The starting design is a 63-residue minibinder that lays two helices and a trailing loop against the helices of its target, the flagellar protein FliT from Caloramator. The structures and binding effects described here all come from computation, not from experiment.

Target sequence: MDAFDILAQYKNISLEILKALSDDEFDNLDTLLDKRQALIDILNNKNKNQIKKIIEDLNLLELETKIQNLLNEKLQSLRNQLKNFNEKKSAAKAYTNKENLDSIFLNKKF

Starting design: MNLEDLTSAEAYQLAEEAIRSGDPDAEEIVPRVMPEMIRRQRRVARRFEAAAAGEPIPPPDAQ

In silico complex, binder last:
């Protein structure tokens, strides 16, 4: 398998990851990342200048940036959801004081 | 709670459900899920970025 074939497969898997993240389908994410890691291991035996040129020709850094941004967006969505939860918790704390945090009152009943 | 035994999908779903249900453990769950998922992608990305720069490809971060 030459460097172009390796990087063409890397591209196809990268597009598959982008689709999976866009669809909120994480079931195969670990496997897809493992496949990319294995392809990089094979690249280690190839000419570095050739690899650099093919990556540039296929615009693979653009795809890599899109994956990183989309994954961070999904994780930032979790952070925003936690922030909203904490804001509700702070409002409840204002009514119940710190010393009352151990009561049944915190079990989601008002 | 044993997060290191979960797949990325299971860990993400656990974090979403903890937040949605108002689970008091969400503040401990979410920070543990996010760093591991980000770390895994970054391991691949760092190696790929070195390749793109024409630099030596670092070994994988595992072991």
């Amino acid at each position: 398998m030459d460097a172009f074939d390796i990087l063409a497969q890397y591209k196809n898997i990268s597009l598959e990851i982008l689709k999976a993240l866009s669809d909120d389908e994480f079931d195969n994410l670990d496997t897809l990342l493992d496949k990319r890691q294995a392809l990089i291991d094979i690249l280690n035996n190839k000419n570095k200048n050739q690899i650099k040129k093919i990556i540039e020709d296929l615009n693979l850094l653009e795809l890599e940036t899109k994956i990183q941004n989309l994954l961070n967006e999904k994780l930032q969505s979790l952070r925003n959801q936690l922030k909203n939860f904490n804001e509700k918790k702070s409002a409840a704390k204002a009514y119940t004081n710190k010393e009352n945090l151990d009561s049944i009152f915190l079990n989601k009943k008002f | 709670m044993n997060l290191e035994d979960l797949t990325s999908a299971e860990a993400y779903q656990l974090a979403e459900e903890a937040i949605r249900s108002g689970d008091p453990d969400a503040e401990e769950i979410v920070p543990r899920v996010m760093p591991e998922m980000i770390r895994r992608q970054r391991r691949v990305a760092r190696r790929f970025e070195a390749a793109a720069a024409g630099e030596p490809i670092p070994p994988p971060d595992a072991q």

The binder's first helix runs from the target's D30 past F26 to L78 and L82. Its longer second helix crosses L75 and continues toward I55 and L61, and the loop folds against the target near I40. Each mutant carries one swap in the binder and is compared with the parent, the best design up to that point.

## Position 52

Swapping A to M at position 52 is predicted to diminish binding. The alanine, on the second helix, nestles against the target's I55 and L61, whereas methionine keeps only I55. The longer side chain may not fit where the methyl group sits, and the parent stays.

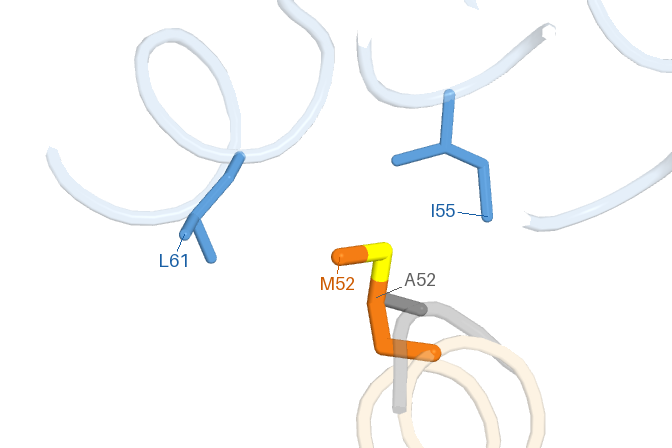
A to M at position 52 beside I55 and L61, with the old side chain gray, the new one orange and target residues blue. Only one of the repeated predictions is pictured each time, with dashes for its possible hydrogen bonds; only those that persist from model to model count as bonds in the text.

## Position 47

R to I at position 47 diminishes predicted binding and is set aside. On the second helix, R47 hydrogen-bonds to the target's Q37, lies against I40 and forms a salt bridge with D41. Isoleucine can supply neither polar interaction, although this mutant cannot be placed reliably enough to read its contacts.

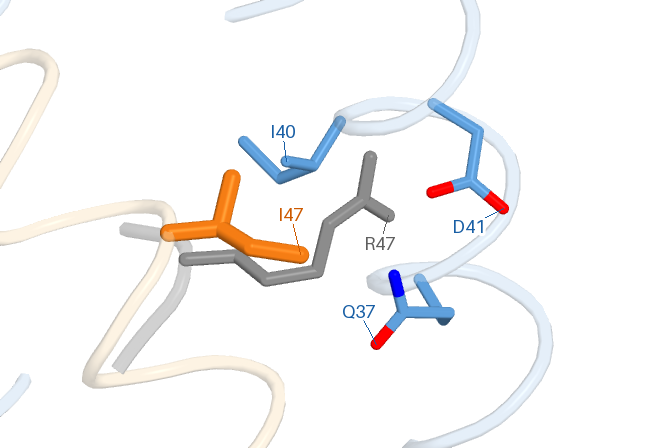
R to I at position 47, with the target's Q37, I40 and D41.

## Position 16

Changing E to R at position 16 is predicted to boost binding, and this mutant becomes the parent. Both side chains rest on the target's L78 from the first helix, and the binder's Q41 loses a hydrogen bond to the target's R36. These contacts do not explain the gain, which may reflect the reversed charge.

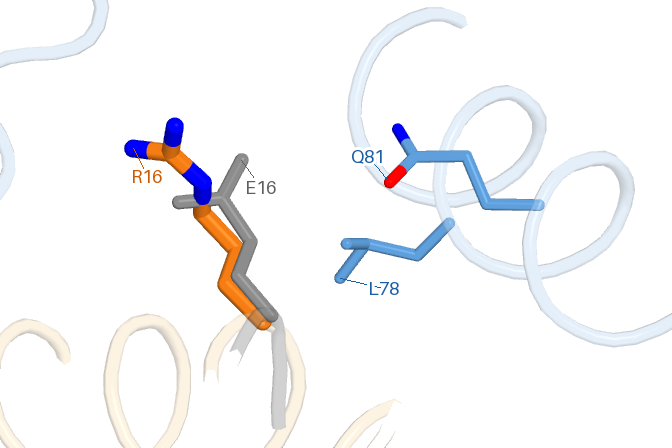
E to R at position 16, near the target's L78 and Q81.

## Position 12

With Y to R at position 12, binding is expected to diminish. In the parent, this first-helix tyrosine touches the target's F26 and L78 and hydrogen-bonds to D24. Arginine keeps the nonpolar contacts but not the bond, and the binder's S8 loses its hydrogen bonds to the target's D30. A flexible, charged chain probably suits this oily surface less than a ring does, and Y12 stays.

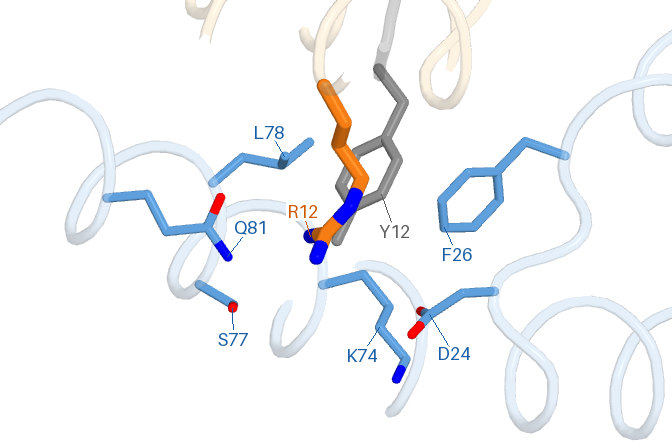
Y to R at position 12, with the old binder laid onto the new pose, near the target's D24, F26 and L78.

## Position 53

The swap of A to L at position 53 is predicted to diminish binding and is dropped. Either residue, late in the second helix, only grazes the target's K52. Leucine finds no new surface to cover, and the local contacts give no clear reason for the loss.

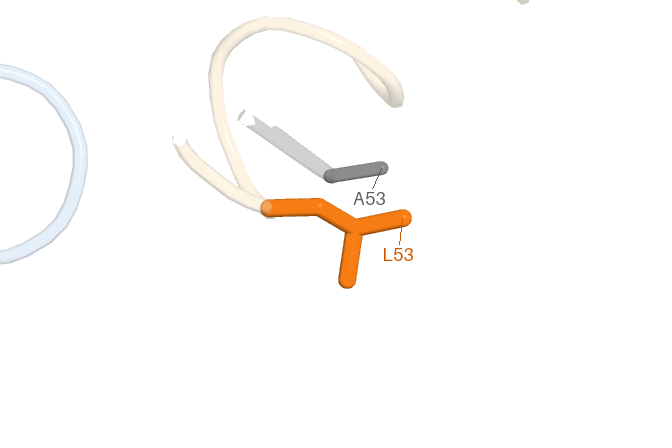
A to L at position 53, with no target residue close enough to draw.

## Position 57

Predicted binding diminishes sharply with I to E at position 57. From the loop, isoleucine lies against the target's I40, L43 and N44. Glutamate gives up those contacts and brings a negative charge close to the target's D41. Lost burial and repulsion probably both contribute, and the parent is kept.

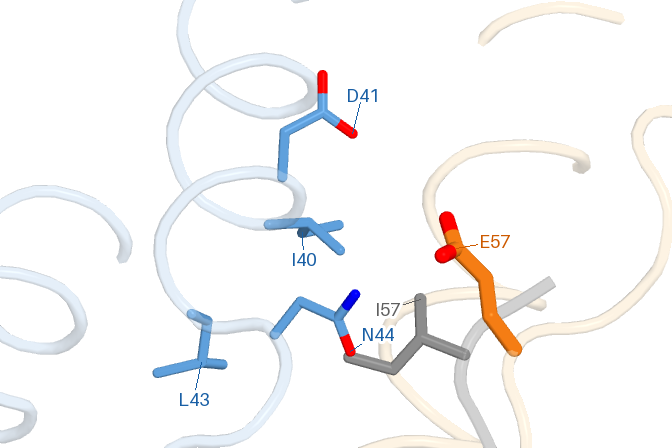
I to E at position 57, with the target's I40, D41, L43 and N44.

## Position 27

Replacing E with S at position 27 is predicted to diminish binding. Early in the second helix, glutamate leans on the target's N86, and serine hydrogen-bonds to it instead. An exposed bond competes with water and may not repay the loss of the longer, charged side chain, so E27 remains.

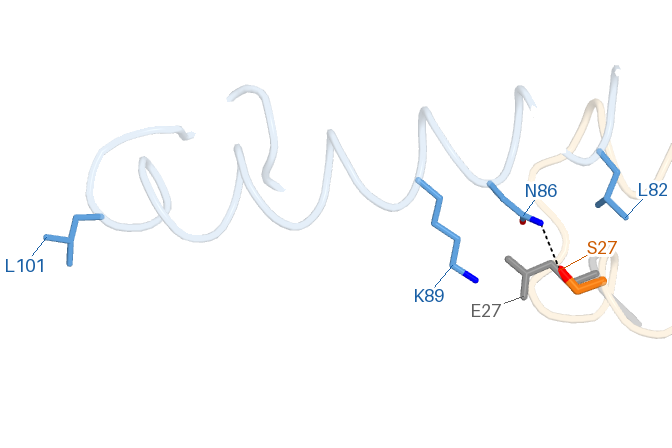
E to S at position 27, near the target's L82, N86 and K89.

## Position 24

P to I at position 24 also diminishes computed binding and is not retained. This proline, in the loop between the helices, just brushes the target's K89, while isoleucine makes no lasting contact. Proline's rigid ring may matter mainly for shaping the turn.

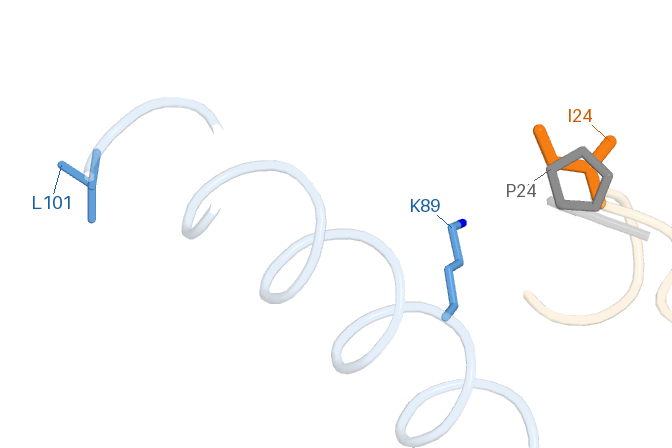
P to I at position 24, near the target's K89 and L101.

## Position 53 again

Binding is predicted to diminish with A to Q at position 53, so alanine stays. Glutamine likewise only skims the target's K52, and the binder's Q41 and V44 lose contact with the target's Q68 and L33, respectively. Both a polar and a nonpolar replacement fare worse, suggesting a preference for small size or for alanine's strong helix-forming tendency.

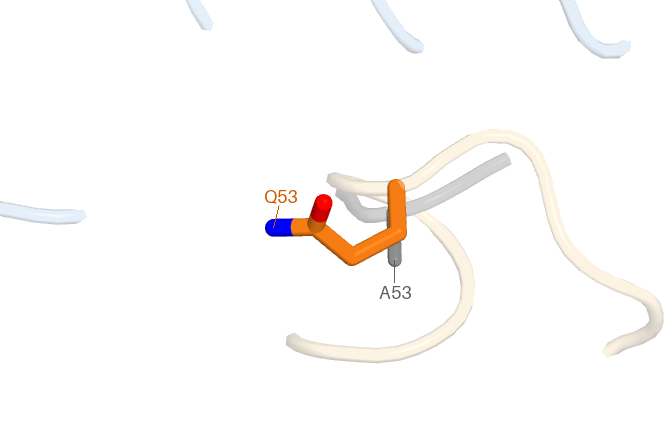
A to Q at position 53, with no target residue near enough to show.

## Position 31

Swapping P to S at position 31 is predicted to boost binding greatly, making this mutant the parent, with R16 carried along. Neither residue holds a steady contact with the target, so contacts do not account for the gain. Proline lacks the backbone NH that helical hydrogen bonding needs, and removing it may let the second helix present its neighboring side chains better.

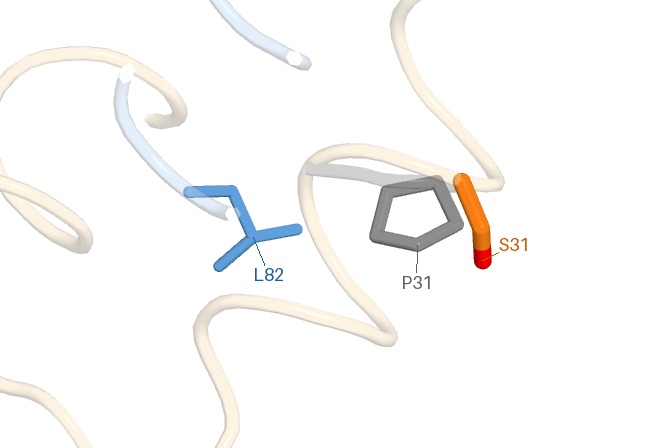
P to S at position 31, near the target's L82.

## Position 12 again

On the new parent, Y to R at position 12 is predicted to diminish binding severely. Tyrosine here covers the target's F26, L75 and L78. Arginine keeps F26 and forms a salt bridge with D24, but leaves both leucines. The charge pair appears to be a poor substitute for the aromatic ring, and the swap is again discarded.

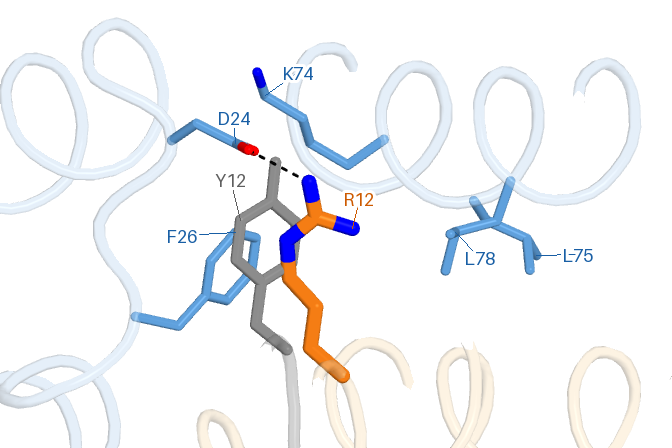
Y to R at position 12, with the target's D24, F26, L75 and L78.

## Position 38

I to T at position 38 leaves predicted binding about level, and the parent stands. Both residues touch the target's L75 from the second helix, while contacts elsewhere come and go. Threonine is branched like isoleucine and keeps a methyl group, which may be enough here.

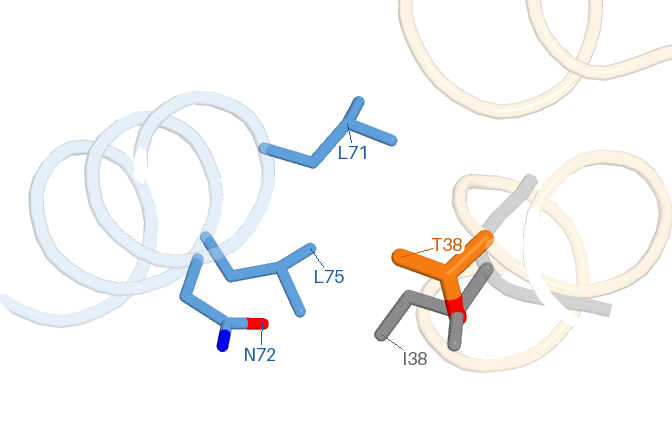
I to T at position 38, beside the target's L71, N72 and L75.

## Position 57 again

A large drop in predicted binding follows I to K at position 57, and isoleucine is kept. The mutant's placement is too uncertain to say what replaces the contacts with the target's I40, L43 and N44. Since either charge is costly, the loss of a compact hydrophobic side chain is the likely shared cause.

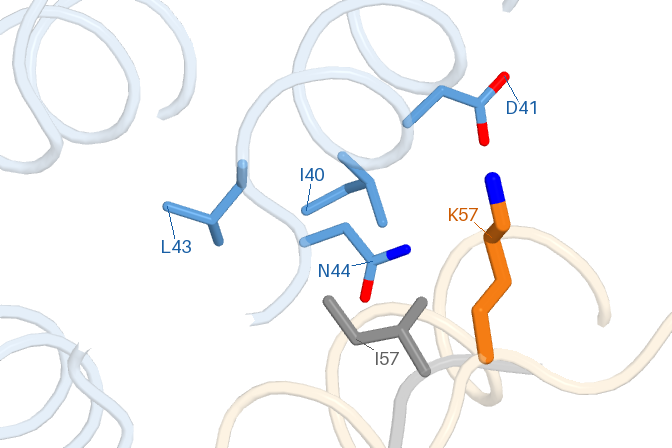
I to K at position 57, with the target's I40, D41, L43 and N44.

## Position 47 again

Changing R to E at position 47 is expected to diminish binding strongly, so R47 stays. Again no dependable binding geometry emerges. Glutamate cannot reproduce arginine's salt bridge to the target's D41 and might repel it. Together with the isoleucine mutant, this suggests a need for a long, positive hydrogen-bond donor.

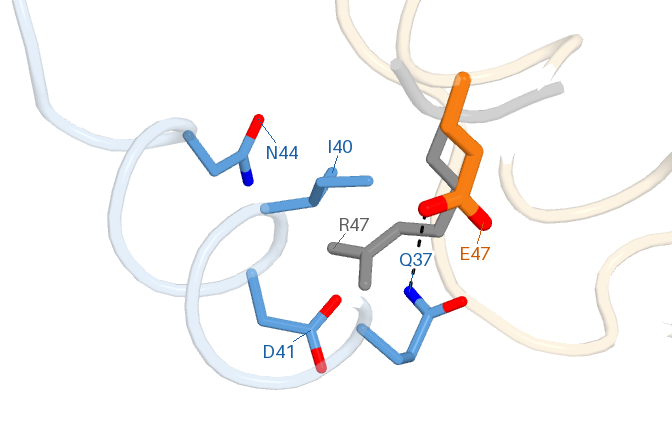
R to E at position 47, near the target's Q37, I40 and D41.

## Position 44

V to D at position 44 is predicted to diminish binding by a wide margin and is dropped. Valine, on the second helix, fits against the target's L33, R36 and Q37. Aspartate retains only Q37 and forms no salt bridge with R36, which suggests that the site favors nonpolar bulk over charge.

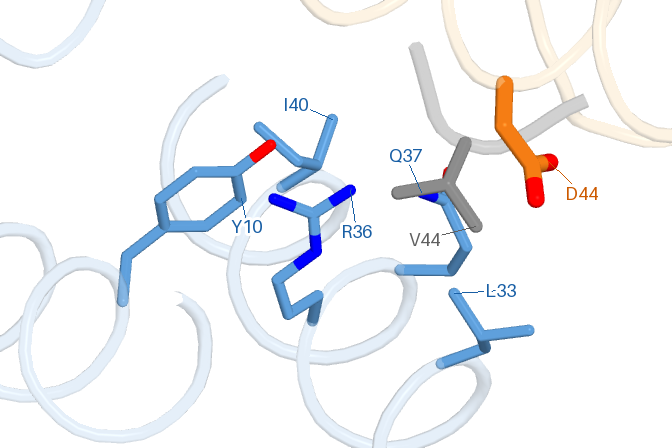
V to D at position 44, with the target's L33, R36 and Q37.

## Position 8

With S to R at position 8, computed binding diminishes steeply, and the parent is unchanged. On the first helix, serine hydrogen-bonds to the target's D30 through both backbone and side chain. Arginine trades these bonds for a salt bridge to the same residue, probably a looser anchor than serine's close grip.

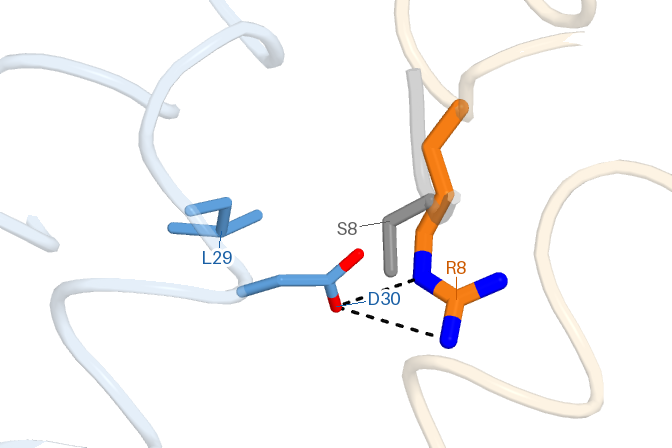
S to R at position 8, beside the target's L29 and D30.

## Position 44 again

The swap of V to A at position 44 is predicted to diminish binding greatly and is not kept. Alanine loses the target's L33 and R36 and scarcely reaches Q37. The binder shifts, and its M37 and I38 leave the target's F26 and L75, respectively. As with aspartate, the missing nonpolar branches are the likely cause.

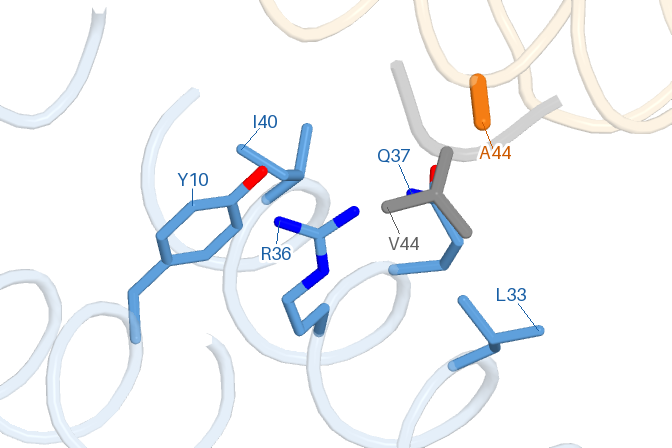
V to A at position 44, with the target's L33, R36 and Q37.

## The final design and what FliT favors

The best design carries E to R at position 16 and P to S at position 31. It is predicted to bind far better than the start, with a confidently modelled interface.

Final design: MNLEDLTSAEAYQLAREAIRSGDPDAEEIVSRVMPEMIRRQRRVARRFEAAAAGEPIPPPDAQ

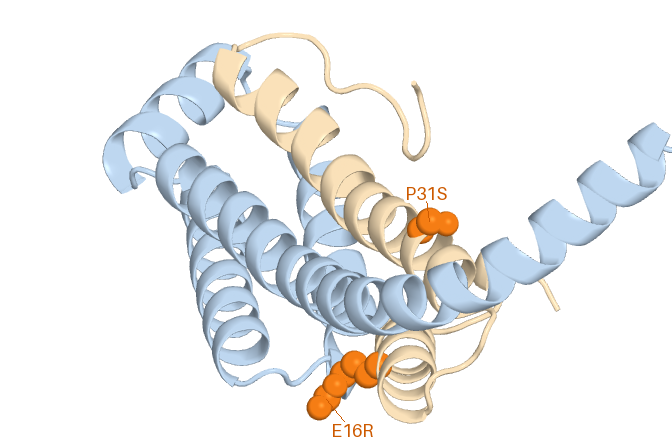
The final complex, with the target pale blue, the binder pale orange and the side chains that differ from the start as orange spheres.

The predictions favor an aromatic ring at binder position 12 over the target's F26, L75 and L78, and branched hydrophobic residues at 44, against L33, and at 57, against I40 and L43. For polar anchors, they favor serine at 8 for the target's D30 and arginine at 47 for Q37 and D41. The binder's I19, M34, M37 and F48 also cover hydrophobic surface, but were not varied.

At the margins, the predictions prefer arginine at 16, proline at 24, glutamate at 27 and serine at 31, and they tolerate threonine at 38. They argue against proline at 31, larger residues at 52 and 53, less bulk at 44, charge at 44 or 57, and trading Y12 or S8 for arginine, even when that creates a salt bridge.